Mutations in a minibinder against a FeoA-like domain

The target is the ferrous iron transporter FeoA-like domain-containing protein.

Target sequence: MSTVEAAPTTPVHRHPQPRVETVLLSALTAGAHARVVEVVAANDDIRRLQALGVCVGRRLQLLKAGDPMVITVVGARVGLSARLAAEVRVEPLDASLPFAPLANAS

Starting minibinder sequence: PIYYFNFNRYSESDERFLRERGFRPVRRRLENGEERLVFESDSVTEEEMIDISIELFRMNPKLFNGGDGDGDFYWLRFGEFLQ

All structures and changes in binding reported here are predictions, not measurements.

1. Carrying I50L and L76F, the binder is predicted to bind less well than the baseline (the best design so far, here the starting one). Originally, I50 in its second helix rests against target L63, K64 and V70, while L76 in its fourth strand contacts target V70, R77 and V78 and pairs with the R77 backbone. The mutant cannot be placed reliably, so a poorer fit around target V70 is only an inference. Neither mutation is kept.

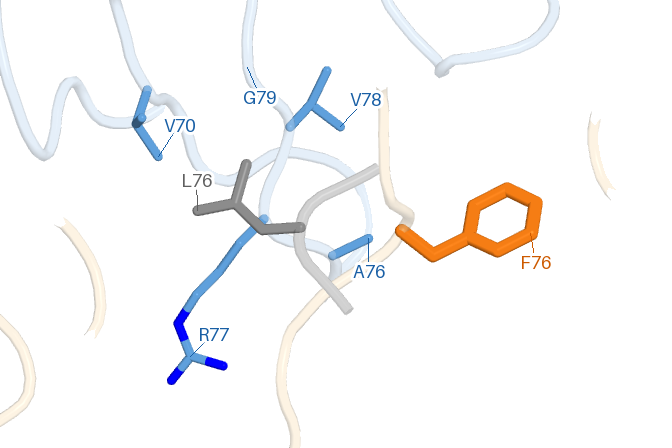
L76F overlaid on the earlier pose near target V70, R77 and V78, with the old side chain gray, the new one orange and target residues blue. In every panel, a dashed line is a polar contact in that particular model; only those that persist from model to model count as bonds in the text.

2. The pair D72E and W75Y merits attention because it improves predicted binding. At binder loop position 72, the longer glutamate gives up a salt bridge to target R48 but retains the one to R83, along with hydrogen bonding to S81. On the strand, binder Y75 covers target L52, A76 and V78 as tryptophan did, while binder Y74 loses contact with target P68. These contacts do not readily explain the gain. Both mutations enter the baseline.

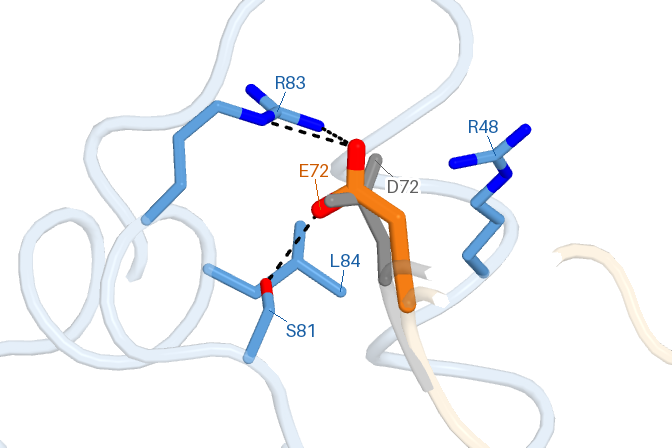
D72E with target R48, S81, R83 and L84.

3. It seems that E46V, I54Q and E72M, placed in the baseline, are highly unfavorable to modelled binding. They remove the acids that pair with target R77 and R83, and make polar a helix residue lying against target K64 and P68. No dependable complex emerges. Lost charge pairing is a plausible cause, though the effects cannot be separated, and the baseline stands.

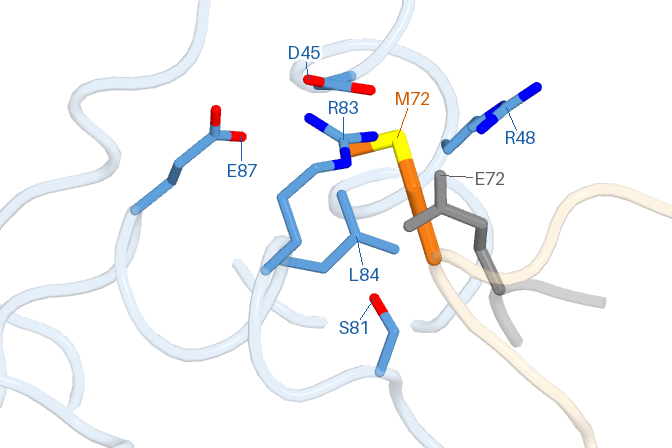
E72M superimposed on the earlier pose, near target R48, S81, R83 and L84.

4. In a word, the prediction for Y74F with G79S is better. Without its hydroxyl, the ring at binder strand position 74 regains contact with target P68, and the backbone hydrogen bond to target G79 persists. Binder S79 only grazes target R77, where glycine had no lasting contact, and binder L76 gains packing against target V78. A nonpolar ring may suit the proline surface, although neither mutation is tested alone. Both are carried forward.

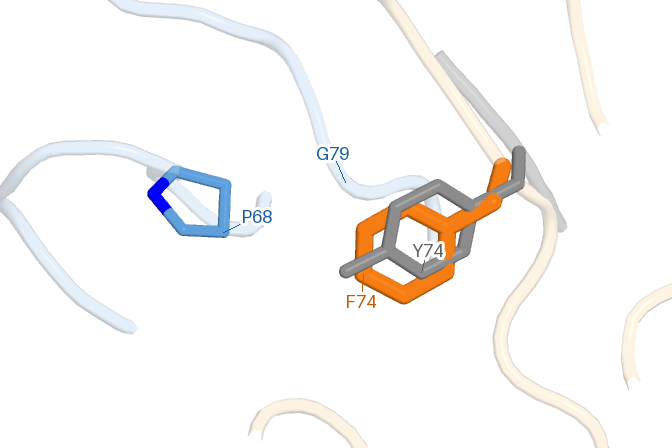
Y74F beside target P68 and G79.

5. As a result of E46K, D68Q and F74L, much predicted affinity is lost. Lysine puts a like charge where binder E46 paired with target R77, and leucine replaces the ring lying on target P68 and G79. Binder loop residue D68 had only brushed target R48. The mutant's placement is uncertain, but repulsion and reduced packing are reasonable suspects. The mutations are discarded.

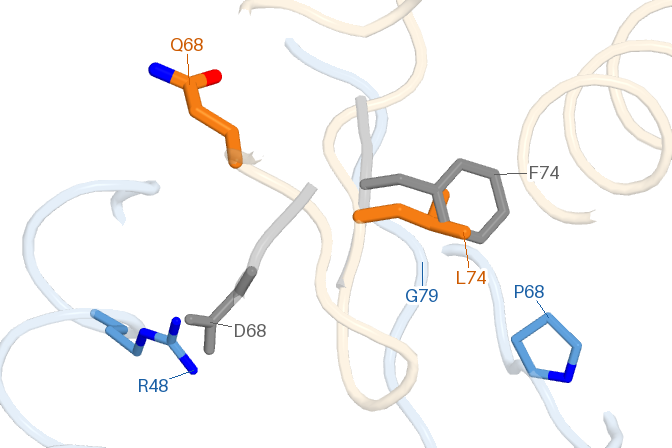
F74L and D68Q with target R48, P68 and G79.

6. With S53Y and L82S, the binder is expected to bind far more weakly than the baseline. Neither helix position 53 nor loop position 82 holds a lasting target contact before or after. Binder E72 and F73 even gain packing, on target S81 and L80 respectively, so the contacts leave the loss unexplained. An effect on the binder's own fold is possible, and the baseline is unchanged.

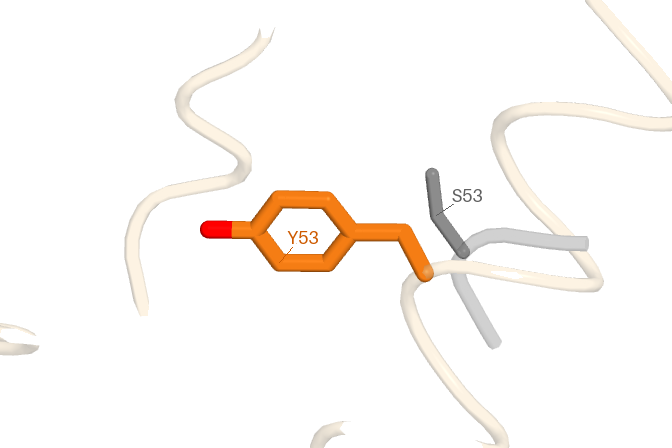
S53Y, with no target residue near enough to be drawn.

7. The combination of E46Q and L76Y is of interest because it severely impairs computed binding. Binder Q46 scarcely reaches target R77, and the salt bridges to that arginine from binder positions 46 and 80 vanish. Binder Y76 keeps its backbone bond and packing with R77 but leaves target V70 and V78, while binder Y75 leaves target A76. Lost charge pairing and an oversized strand residue may both contribute. Neither mutation is retained.

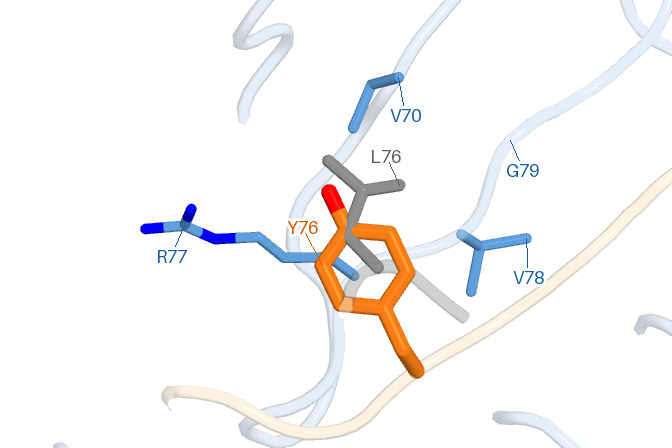
L76Y among target V70, R77, V78 and G79.

8. Introduced into the baseline, I54E and F73E appear very damaging to predicted binding. Binder I54 had lain against target K64, P68 and V70, and strand residue F73 against target R48 and L52. No trustworthy arrangement is found for the mutant. Burying carboxylates on these partly nonpolar patches probably costs more than the nearby positive charges repay, and the pair is dropped.

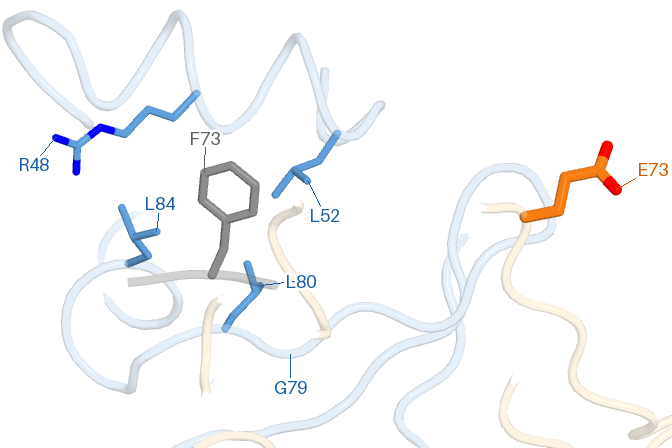
F73E overlaid on the earlier pose, with target R48, L52, L80 and L84.

9. Summed up in a word, the computed outcome of L76I, S79Y and E80Q is better. Binder I76 keeps its backbone bond and packing with target R77 but no longer contacts V70 or V78. Binder Y79 and Q80 make no steady contact, giving up a glancing touch and a salt bridge, respectively, with target R77. Binder R58 gains packing on target P68, while binder Y75 and F78 lose theirs on target A76 and R77. The contacts offer little explanation, though β-branched isoleucine may stabilize the strand. All three mutations join the baseline.

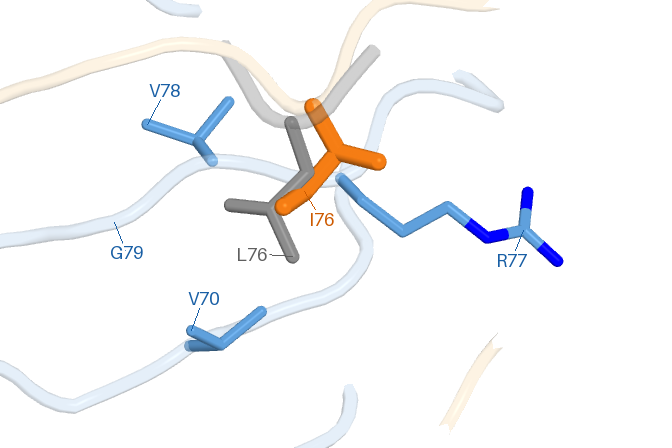
L76I with target V70, R77, V78 and G79.

10. Following R58M and E72A, modelled affinity falls sharply. In the binder helix, methionine cannot reproduce arginine's hydrogen bond to the backbone of target D67, and it hardly meets P68. Binder A72 still bonds to target S81 through its backbone but forfeits the R83 salt bridge. New bridges from binder E47 to target K64 and binder D68 to target R48 apparently fail to compensate. The baseline stays.

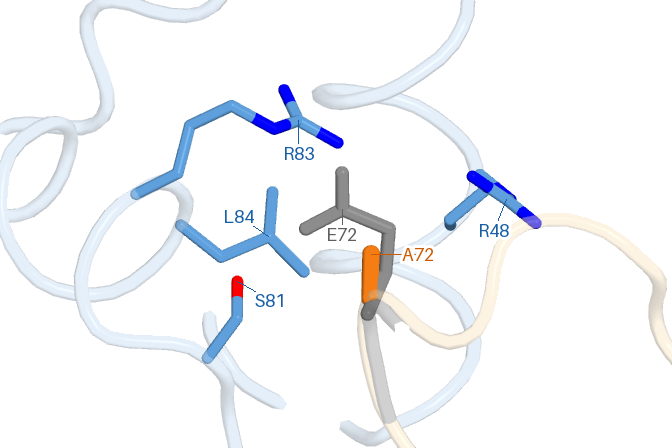
E72A near target R48, S81, R83 and L84.

11. Bearing R58V, F74I and Y75F, the binder is greatly impaired in predicted binding relative to the baseline. Binder V58 loses the bond to target D67 and only skims P68, which binder I74 also leaves while remaining paired with target G79. Binder F75 preserves tyrosine's contacts with target L52 and V78. The damage therefore seems to center on target P68, and the set is rejected.

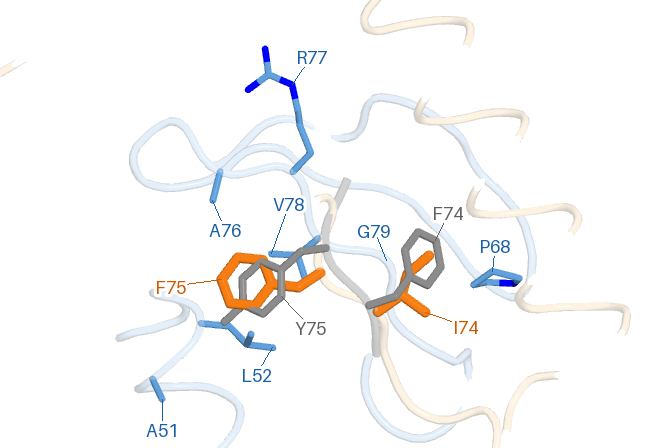
F74I and Y75F with target L52, P68, V78 and G79.

12. R58Y together with F73N deserves a look because it weakens modelled binding. Binder Y58 still lies on target P68 but lacks the bond to D67. Binder N73 touches target R48, L52 and now L84, though a small amide presumably covers them less well than a ring would. Elsewhere, binder E46 and F57 lose packing while Y75, I76 and F78 gain some. Neither mutation is adopted.

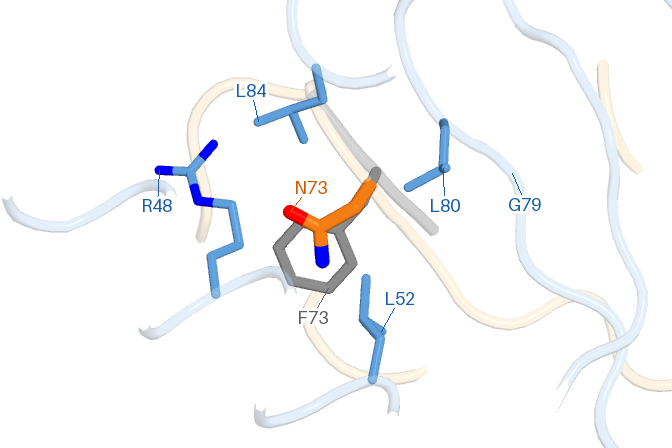
F73N among target R48, L52, L80 and L84.

13. G71A and E72Q, set into the baseline, seem strongly unfavorable to computed binding. Binder Q72 still hydrogen-bonds to target S81, but its link to R83 is now a hydrogen bond without charge pairing. Binder A71 loses glycine's faint contact with S81, and the helix packing changes, with binder F57 and R58 leaving target P68. Either the missing charge or a less flexible loop could be responsible. The baseline is retained.

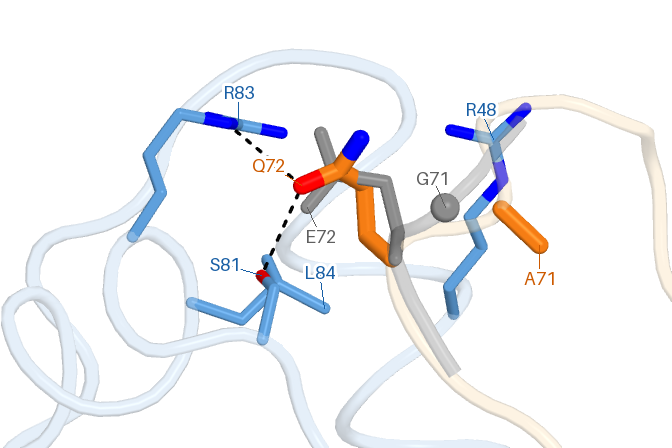
E72Q and G71A with target R48, S81, R83 and L84.

14. Put briefly, the prediction for I54M with I76G is far worse. Binder M54 reaches target K64, P68 and V70 just as isoleucine did, whereas binder G76 loses its backbone bond and nearly all contact with target R77. Binder E46 and I50 also shed some packing, although E47 gains a salt bridge to target K64. Glycine plausibly loosens the strand pairing, but methionine cannot be cleared. Both are set aside.

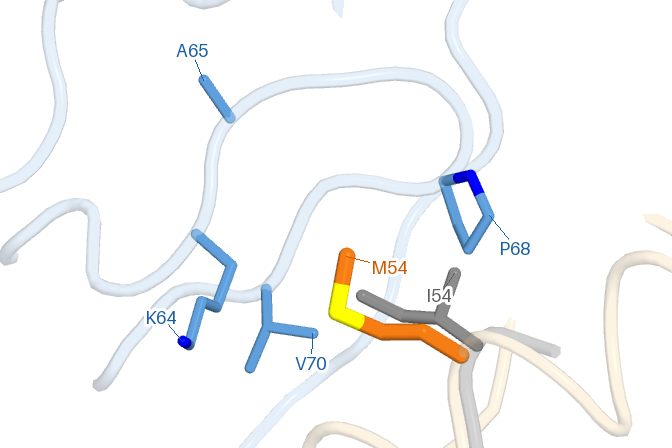
I54M beside target K64, A65, P68 and V70.

15. As a consequence of F57A and F74S, expected affinity drops steeply. In the baseline, these binder rings converge on target P68 from the helix and the strand, with F74 also lying over target G79. The mutant has no well-defined binding position, which is consistent with small side chains leaving this hydrophobic patch uncovered. The mutations go no further.

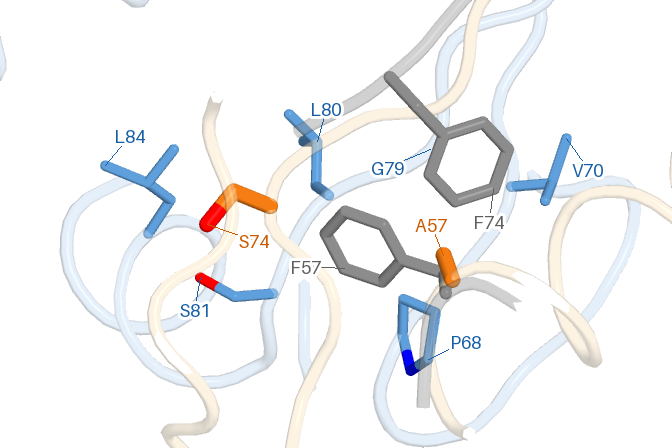
F74S and F57A superimposed on the earlier pose, near target P68, V70 and G79.

16. Carrying D51E and F74V, the binder is predicted to bind much less well than the baseline. Its helix residue E51 touches target K64 without the salt bridge that aspartate made, and its V74 stays paired with target G79 but falls short of P68. The binder shifts, and its F57 and R58 also come off that proline. The ring may help to seat the helix, though the lost bridge could matter too. Neither mutation is kept.

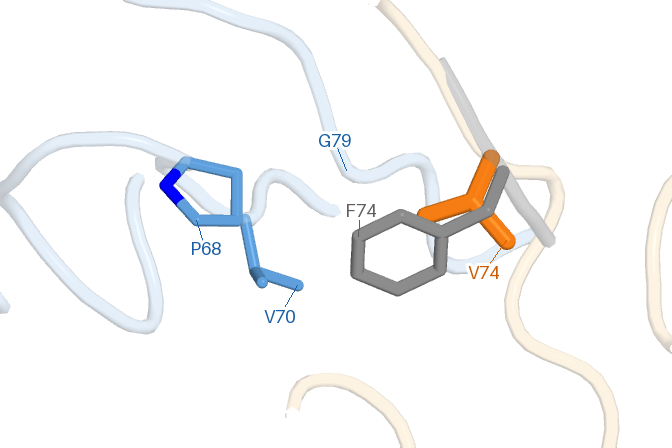
F74V with target P68, V70 and G79.

17. The pair D70E and F74S is worth examining because it greatly reduces predicted binding. In the binder loop, E70 loses aspartate's salt bridge to target R48. Binder S74 gives up target P68 and the backbone bond to G79, making only fleeting contacts. The binder moves, and its E72 loses backbone pairing with target S81, suggesting that the disturbance spreads along the paired segment. The baseline holds.

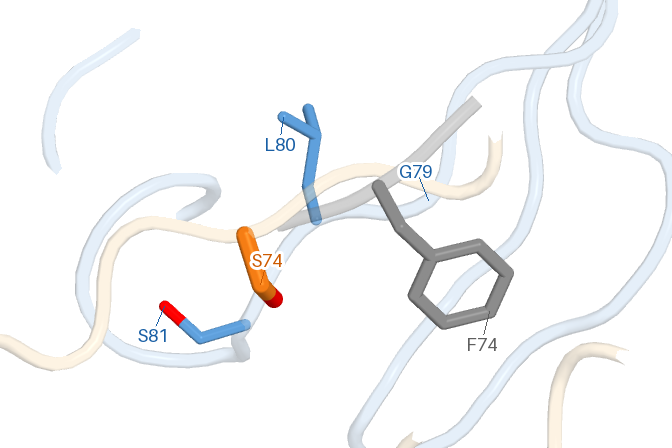
F74S near target G79, L80 and S81, with the earlier binder overlaid on the new pose.

18. It appears that E72D, F74Y and Y75W, placed in the baseline, are very unfavorable to modelled binding. The outgoing residues engage target S81, R83 and L84 (from position 72), P68 and G79 (from 74), and L52 and V78 (from 75), and no reliable complex shows what replaces these contacts. The mutations restore residues that did form an interface in the starting design, so their effect may depend on the surrounding sequence. They are not carried forward.

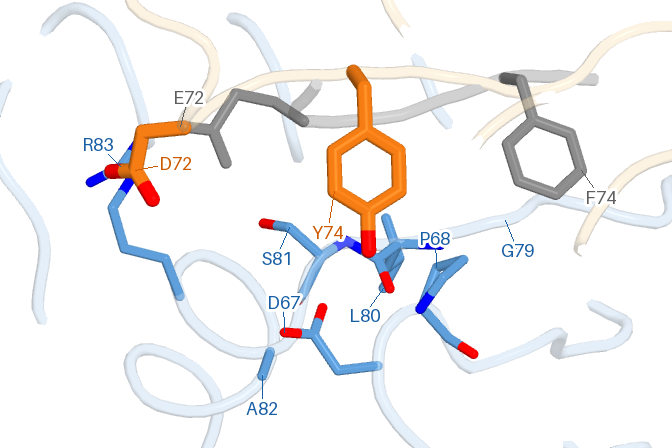
E72D and F74Y overlaid on the earlier pose, with target P68, G79, S81 and R83.

The best design overall is that of round 9, which is predicted to bind far better than the start. It carries D72E, Y74F, W75Y, L76I, G79Y and E80Q.

Final sequence: PIYYFNFNRYSESDERFLRERGFRPVRRRLENGEERLVFESDSVTEEEMIDISIELFRMNPKLFNGGDGDGEFFYIRFYQFLQ

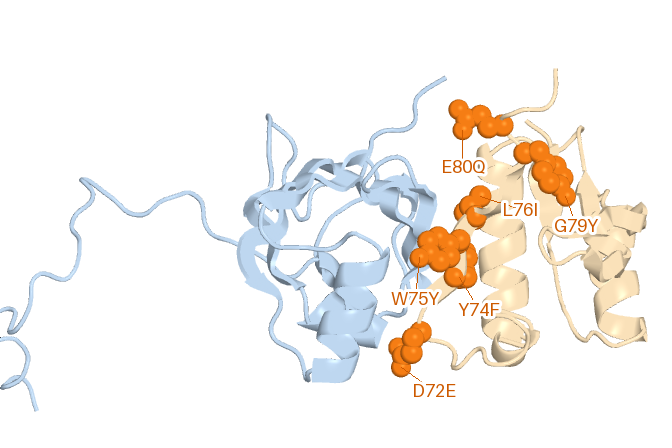
The final complex, with the target pale blue, the binder pale orange and side chains that differ from the start as orange spheres.

The predictions favor a binder whose positions 72, 74 and 76 pair with the backbone of target S81, G79 and R77. Along this segment they prefer glutamate at 72, facing target R83; phenylalanine at 73, over target R48 and L52; phenylalanine at 74, reaching target P68; tyrosine at 75, on target L52 and V78; and a branched aliphatic residue, isoleucine in the best design, at 76. The binder helix adds hydrophobic I50, I54 and F57 across target L63, K64, P68 and V70, while its R58 bonds to the backbone of target D67. Binder acids E46, D51 and D70 complement target R77, K64 and R48, whereas the acid at binder position 80 appears dispensable.

Because every round combines mutations, each single-position preference remains an inference. With that caution, the predictions argue against removing the binder's negative charge at 46 or 72, replacing its arginine at 58, putting polar or charged residues at 54 or 73, shrinking the rings at 57 or 74, and placing glycine or an aromatic side chain at 76.